The target is Activator of Hsp90 ATPase homologue 1/2-like C-terminal domain-containing protein.

Target sequence: MTGITDEGIEIDREFAAPPSAVFAAWTTAASFARWFGGREVQVPLDGLDFRAEAGREWTAMMVLPDGSTIDWAGEFLEVDPPSRLVMTLTDRPAEGERAVLTVELTPTEAGTRMRMTQQTPGFTDEQRLGTIAGWQTFLDVLGEIAEG

Starting binder sequence: SREEKDRLLAEFVRELKREQRRAYEEFAREHPRGGAEELERARRALNEVLGEQAPRISEFRRRNGLPMRDFLNAWFRLIEERRQLFDEYARRNR

Backbone model:
């Protein structure tokens, strides 16, 4: 289930938290600032513009361990709590193309099953594997937030 | 070219992963059995290796004219390797 797809990547994860808690972790600015980048990368809350409403643009500044930065941007396309989020993202906001990220949350007996997809146009397969690895480290922190 | 940059980066990442594994194997040989304290020591040892690798990735990227996306991918692949090594140690010492 987790792996490379025709258009990009897919990640399947389970969380020991209800869909509403997982959804809140994805859509709350304070949560996003904590998990986006995982444990070793900073996303300062005061540099984050992240209000999850359909049609709204978002921006984030990611600070890497060597002090360099990556500017992220995107747009919320669908925000349907507690089960579905569709947004775009790019780490090159001056360029035109943005990838679509889709999050679908389904309740389970133990909590939530998430199916996440992201487009990766122009990526090699190695870059797609690296993107999956990055998301998995982000989602570890997201899971901690959601599971409390 | 993109292909050439991809090959250079992949080779560099493989070497850094080998460094992480060597450090892990050395730690595991010295602490073949451990409880909660040794798990924390393992975490610190692996974190120290990754911390030392971060500026080397940055310098490698700058020296070879690689885009920031390549830095990010390399960084997260090494973070994932560290996680897998720690999980391996934790499983062995159950």
């Amino acid at each position: 289930m987790t792996g490379i797809t025709d258009e990009g990547i897919e990640i399947d994860r389970e969380f020991a938290a209800p869909p509403s808690a997982v959804f809140a972790a994805w859509t709350t600015a304070a949560s996003f600032a904590r998990w986006f980048g995982g444990r070793e990368v900073q996303v300062p809350l005061d540099g984050l513009d992240f209000r999850a409403e359909a049609g709204r643009e978002w921006t984030a500044m990611m600070v890497l361990p060597d002090g360099s930065t990556i500017d992220w941007a995107g747009e919320f396309l669908e925000v349907d709590p507690p089960s579905r989020l569709v947004m775009t993202l790019t780490d090159r906001p001056a360029e035109g193309e943005r990838a679509v990220l889709t999050v679908e949350l389904t309740p389970t007996e133990a909590g939530t099953r998430m199916r996440m997809t992201q487009q990766t146009p122009g990526f090699t397969d190695e870059q797609r594997l690296g993107t999956i690895a990055g998301w998995q480290t982000f989602l570890d922190v997201l899971g901690e937030i959601a599971e409390g | 070219s993109r292909e050439e940059k991809d090959r250079l980066l992949a080779e560099f990442v493989r070497e850094l992963k080998r460094e992480q594994r060597r450090a892990y194997e050395e730690f595991a040989r010295e602490h073949p059995r451990g409880g909660a304290e040794e798990l924390e020591r393992a975490r610190r040892a692996l974190n120290e290796v990754l911390g030392e690798q971060a500026p080397r990735i940055s310098e490698f990227r700058r020296r070879n004219g690689l885009p920031m996306r390549d830095f990010l991918n390399a960084w997260f692949r090494l973070i994932e390797e560290r996680r897998q090594l720690f999980d391996e140690y934790a499983r062995r010492n159950r």

All structures and changes in binding described here are computed predictions, not measurements.

## Round 1: position 77

What does R77F, in the binder's third helix, do to the starting design?

Predicted binding is essentially unchanged, so the starting design remains the current lead. Arg77 forms a salt bridge with target Glu126 and touches Gly130, whereas Phe77 lies against Glu126, Leu129 and Gly130. The added packing may offset the lost charge pair.

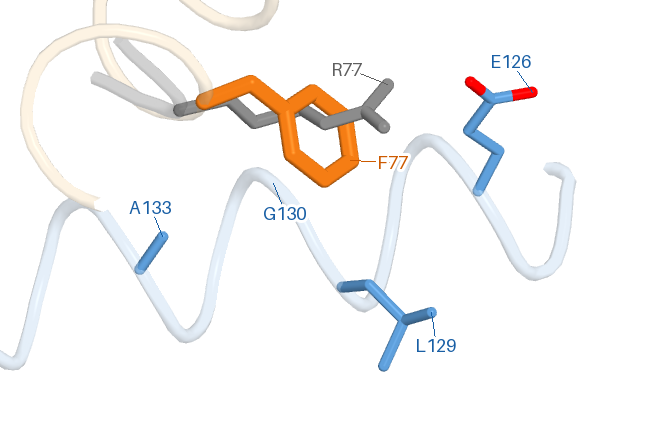
R77F beside target Glu126, Leu129, Gly130 and Ala133, with the old side chain gray, the new one orange and target residues blue. In every panel, a dashed line is a polar contact in that particular model; only those that persist from model to model count as bonds in the text.

## Round 2: position 68

How does M68P, also in helix 3, fare?

The modelled interaction gets much stronger, and this becomes the current lead. Met68 touches target Ile70, while Pro68 meets Thr69. The binder shifts, and its Arg61 gains a salt bridge to target Asp66 and a hydrogen bond to Ser68. The benefit may come from this repositioning.

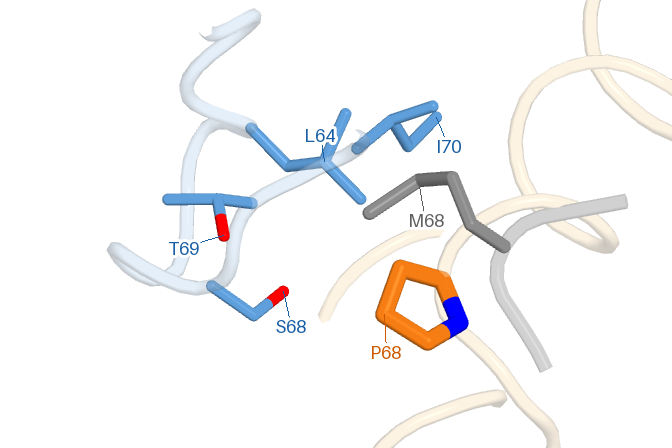
M68P near target Leu64, Ser68, Thr69 and Ile70, with the old binder overlaid on the new pose.

## Round 3: positions 61, 68 and 71

What follows from R61M/P68V/F71H?

This is a poorer predicted binder and is dropped. In helix 2, Met61 loses arginine's bonds to target Asp66 and Ser68. The pose moves, Val68 meets target Leu64 and Ile70 instead of Thr69, and His71 keeps only Leu64 from the target patch of Val41, Leu64 and Pro65 that Phe71 covers. No mutation can be blamed individually.

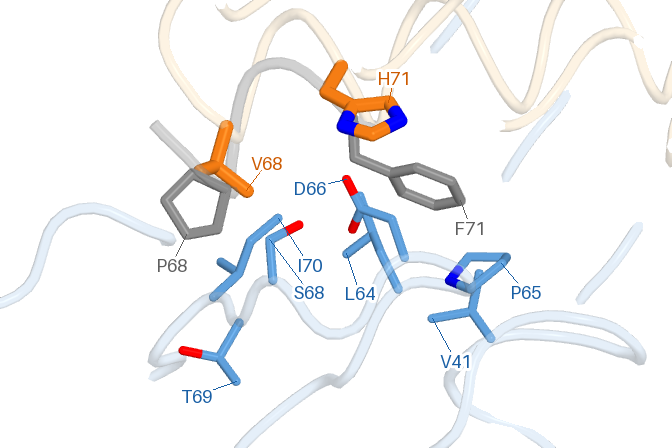
P68V/F71H with nearby target residues, including Val41, Leu64, Pro65 and Ile70.

## Round 4: position 76

What happens with F76N in helix 3?

It is predicted to impair binding severely, so Phe76 stays. The ring rests on Gly130, Thr131, Gly134 and Phe138 of a target helix, and with asparagine the binder cannot be placed reliably. Glycines leave room on a helix surface, which a large nonpolar ring probably fills better than a small amide.

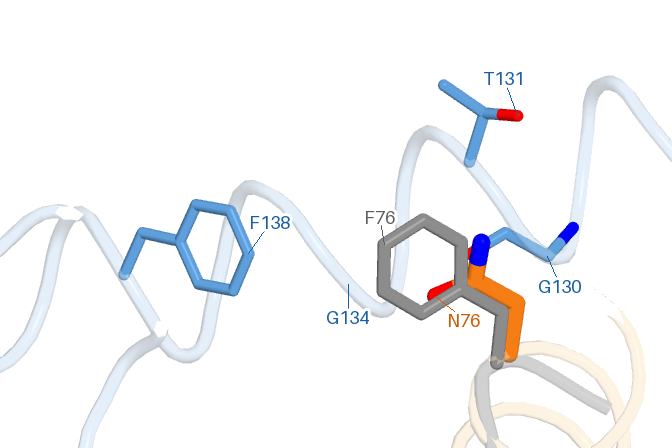
F76N overlaid on the earlier pose, beside target Gly130, Thr131, Gly134 and Phe138.

## Round 5: position 80

Does E80Y, a helical turn further along, make a difference?

The modelled interaction stays about the same, and Glu80 is retained. Glutamate only grazes target Leu129, Gly130 and Ala133. Tyrosine settles against Leu129 and Ala133, but that closer contact brings no evident benefit.

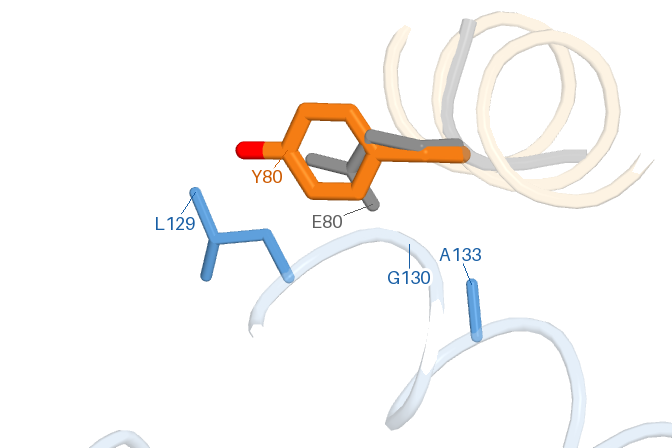
E80Y beside target Leu129, Gly130 and Ala133.

## Round 6: positions 61, 62 and 69

What is the effect of R61E/R62E/R69Y?

The result is a far poorer predicted binder, which is discarded. In the current lead, Arg61 pairs with target Asp66, Arg62 touches that same aspartate, and Arg69 lies against target Arg92. The variant has no dependable pose. Glutamates near Asp66 could be repelled, though their effect cannot be separated from the tyrosine's.

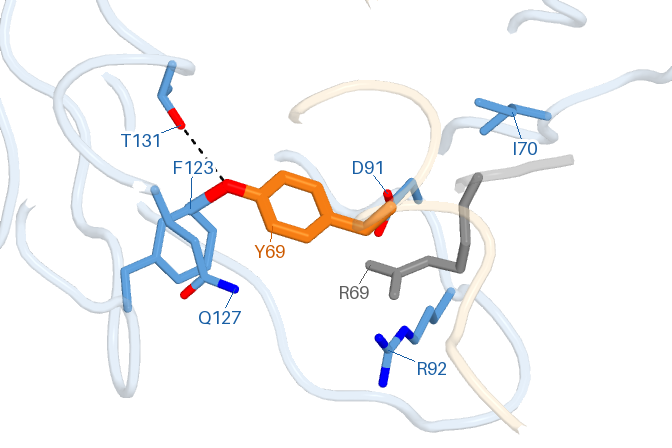
R69Y among target Ile70, Asp91, Arg92, Phe123, Gln127 and Thr131.

## Round 7: positions 58, 69 and 72

How does S58N/R69D/L72R compare with the current lead?

Predicted binding falls sharply, and none of these mutations is kept. Beforehand, binder Ser58 hydrogen-bonds to target Asp66, Arg69 adjoins target Arg92, and Leu72 nestles against target Met62, Ile70 and Trp72. Forcing a charge into that greasy patch is one plausible cause, but the variant's placement is too uncertain to tell.

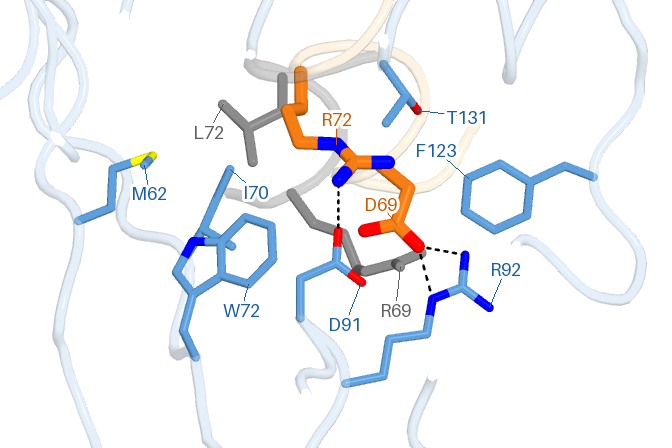
R69D/L72R with nearby target residues, including Met62, Ile70, Trp72, Asp91 and Arg92.

## Round 8: position 69

What does R69E do alone?

It yields a better predicted binder, which becomes the current lead. Arg69, in helix 3, holds a positive charge near target Arg92, while Glu69 contacts both Asp91 and Arg92. Relief of repulsion between the arginines is the likely explanation.

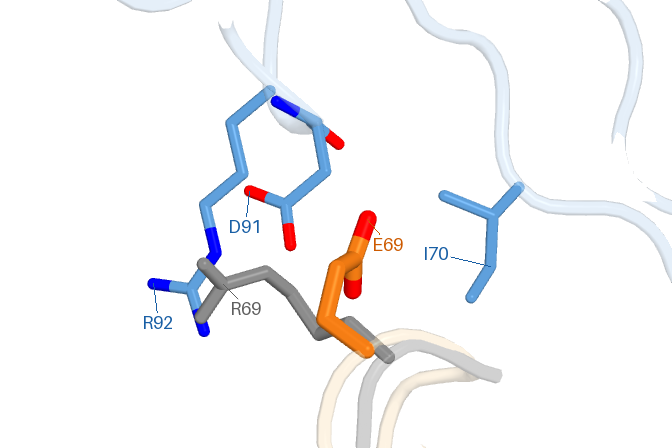
R69E beside target Ile70, Asp91 and Arg92.

## Round 9: positions 61, 68 and 77

What comes of R61V/P68K/R77I?

The combination is predicted to improve binding and is carried forward whole. Where Pro68 now only brushes the target, Lys68 hydrogen-bonds to the backbone of target Thr69 and lies along Thr69 and Ile70. Ile77 meets target Glu126 more fully than arginine does, and binder Trp75 gains a hydrogen bond to target Glu40. Val61 gives up the bonds to target Asp66 and Ser68, a loss the combined gains apparently outweigh.

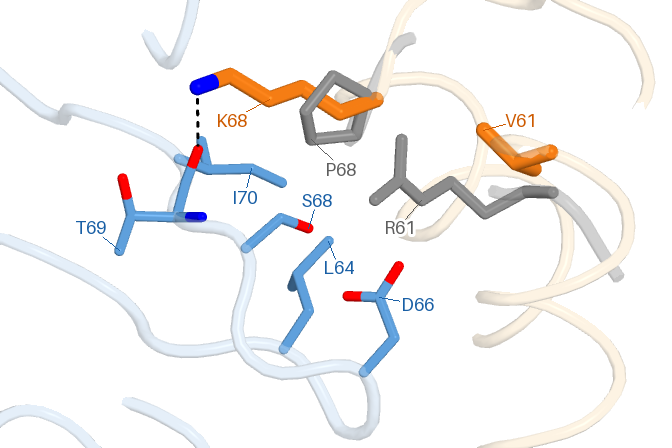
R61V/P68K near target Leu64, Asp66, Ser68, Thr69 and Ile70.

## Round 10: positions 69, 76 and 80

How does the design respond to E69R/F76N/E80Y?

The modelled interaction gets much weaker, and the current lead stands. In a shifted pose, Arg69 forms a salt bridge with target Asp91 but loses glutamate's contacts with Ile70 and Arg92. Asn76 retains only target Gly134 and Phe138, and Tyr80 trades target Leu129 for Ala133, Gln136 and Thr137. Round 4 suggests that F76N contributes to the decline.

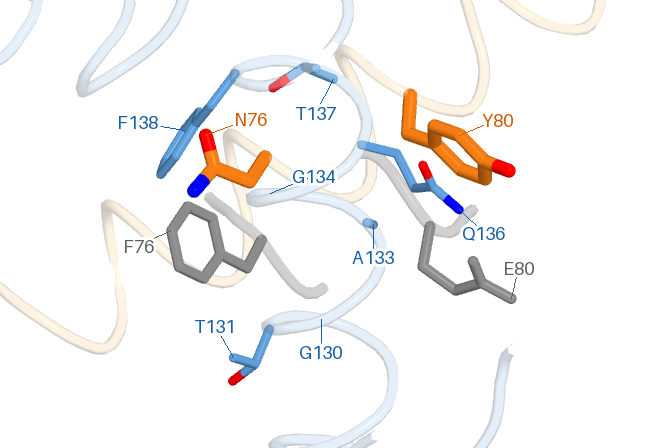
F76N/E80Y with nearby target residues, including Ala133, Gly134, Gln136, Thr137 and Phe138.

## Round 11: positions 68, 69 and 76

What about K68P/E69R/F76N?

It is predicted to impair binding and is set aside. Pro68 lacks lysine's hydrogen bond to target Thr69. Arg69 pairs with target Asp91 but sits near the positive Arg92, and Asn76 reaches only target Gly130. Any of these could contribute.

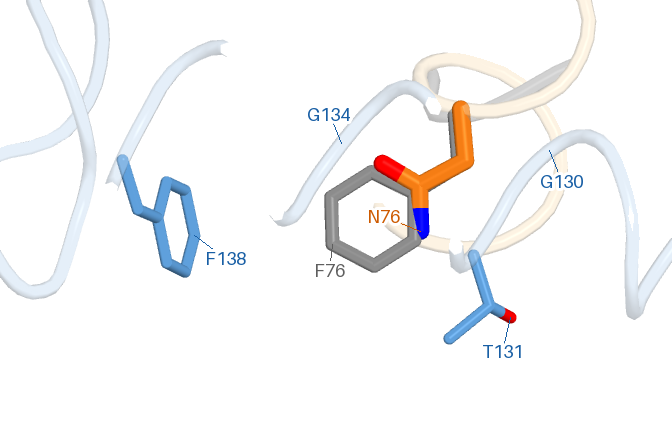
F76N beside target Gly130, Thr131, Gly134 and Phe138.

## Round 12: position 69

What does E69R do by itself?

It makes a much poorer predicted binder, so Glu69 stays. Arginine touches target Asp91 and Phe123, leaving Ile70 and Arg92. The binder moves, and its Lys17 loses a salt bridge to target Glu126. As in round 8, glutamate appears to suit the neighborhood of target Arg92 better. The contacts do not explain why round 11, which includes this mutation, costs less.

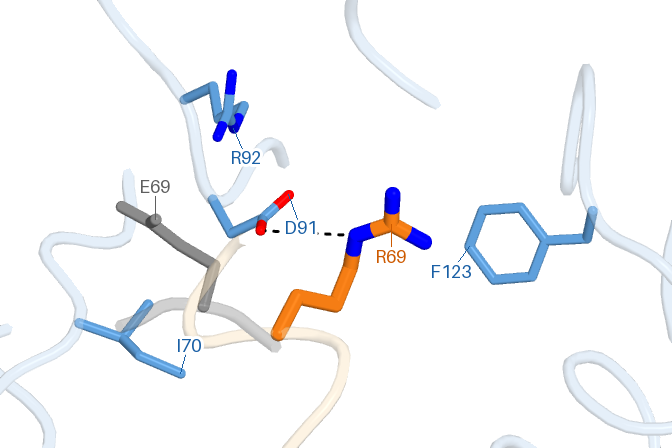
E69R beside target Ile70, Asp91, Arg92 and Phe123.

## Round 13: position 80

How does E80I fare?

Modelled binding weakens greatly, and the mutation is rejected. Ile80 keeps glutamate's contact with target Leu129 and adds Gly130. Elsewhere, binder Lys17, Ser58 and Ile79 lose their contacts with target Glu126, Pro65 and Thr137, respectively. Those losses may matter, but the local contacts do not explain so large a drop, especially as tyrosine is tolerated in round 5.

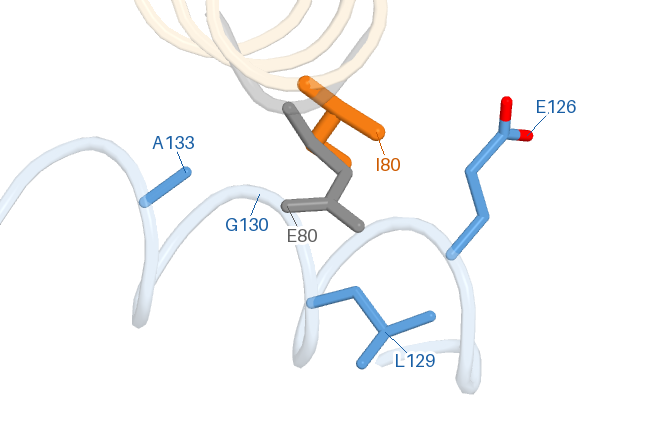
E80I near target Glu126, Leu129, Gly130 and Ala133.

## Round 14: position 76

What results from F76Q?

The modelled interaction gets weaker, so Phe76 is retained. Gln76 touches target Gly130 and Gly134 but misses Thr131 and Phe138. Like asparagine, this polar side chain seems unable to replace the ring's broad nonpolar surface.

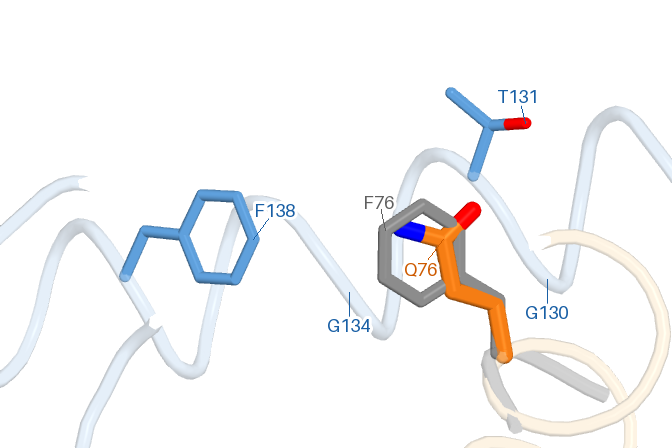
F76Q beside target Gly130, Thr131, Gly134 and Phe138.

## Round 15: position 79

Does I79V, which removes one carbon from a helix 3 side chain, matter?

Yes, it is predicted to impair binding, and Ile79 stays. Isoleucine spans target Ala133, Gly134 and Thr137, while valine reaches only Ala133. The extra length probably helps cover this stretch of target helix.

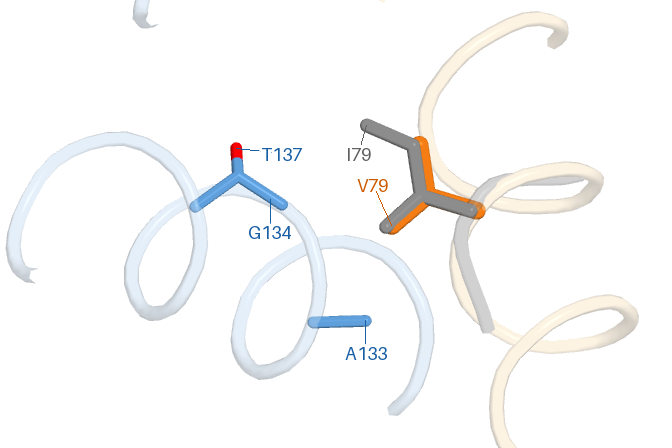
I79V beside target Ala133, Gly134 and Thr137.

## Round 16: position 77

What is the outcome of I77F?

The variant is a poorer predicted binder and is not adopted. Phe77 keeps isoleucine's contact with target Glu126 and adds Gln127. However, binder Trp75 loses its hydrogen bond to target Glu40 while meeting Gly37, and binder Glu69 parts from target Ile70. The ring may unsettle this design's fit elsewhere.

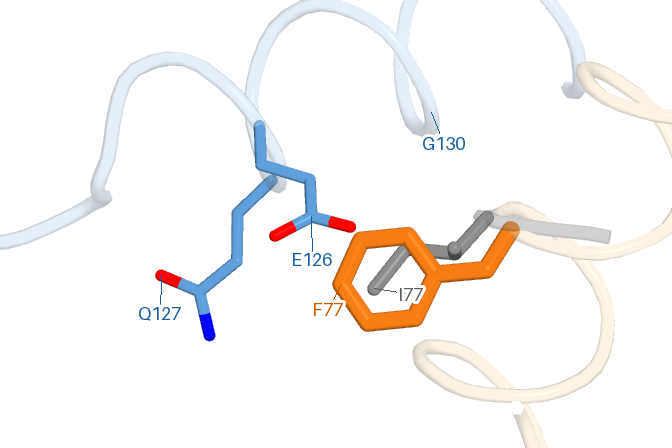
I77F near target Glu126, Gln127 and Gly130.

## Round 17: position 72

What does L72F, in helix 3, bring?

Predicted binding weakens, leaving the current lead in place. Leu72 contacts target Ile70, Trp72 and Asp91. Phenylalanine keeps these and adds Met62, while binder Ser58 loses touch with target Pro65. The ring may be too bulky, though the contacts leave the cause unclear.

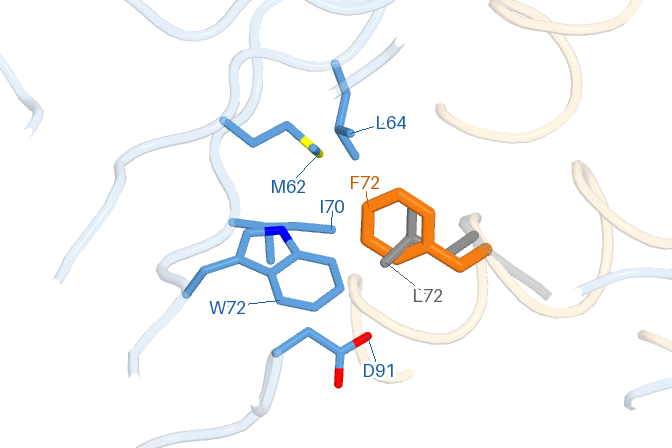
L72F among target Met62, Leu64, Ile70, Trp72 and Asp91.

## What this target wants

The best design comes from round 9. It carries R61V/M68K/R69E/R77I relative to the start and is a far better predicted binder.

Final binder sequence: SREEKDRLLAEFVRELKREQRRAYEEFAREHPRGGAEELERARRALNEVLGEQAPRISEFVRRNGLPKEDFLNAWFILIEERRQLFDEYARRNR

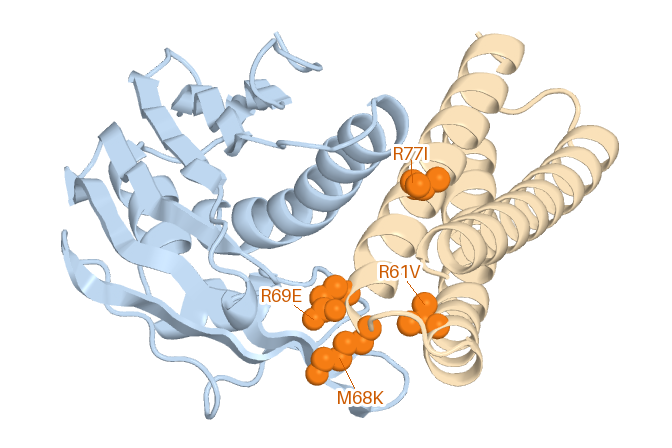
The final complex, with the target pale blue, the binder pale orange and side chains that differ from the start as orange spheres.

The predictions favor an interface carried by nonpolar side chains on binder helix 3: an aromatic Phe76 over target Gly130 and Gly134, Ile79 reaching target Thr137, and Leu72 against target Ile70 and Trp72. Binder Phe71 and Trp75 cover the area around target Val41, though neither is tested alone.

Around this core, they favor glutamate over arginine at binder position 69, beside target Arg92. Binder Lys68, with its hydrogen bond to the target backbone, Val61 and Ile77 are supported as a group.

On the binder, the predictions argue against polar amides at 76, a shorter valine at 79, isoleucine at 80, and phenylalanine in place of Leu72 or Ile77. A side chain that touches more of the target can still weaken the modelled interaction, so each mutation is best judged across the whole interface.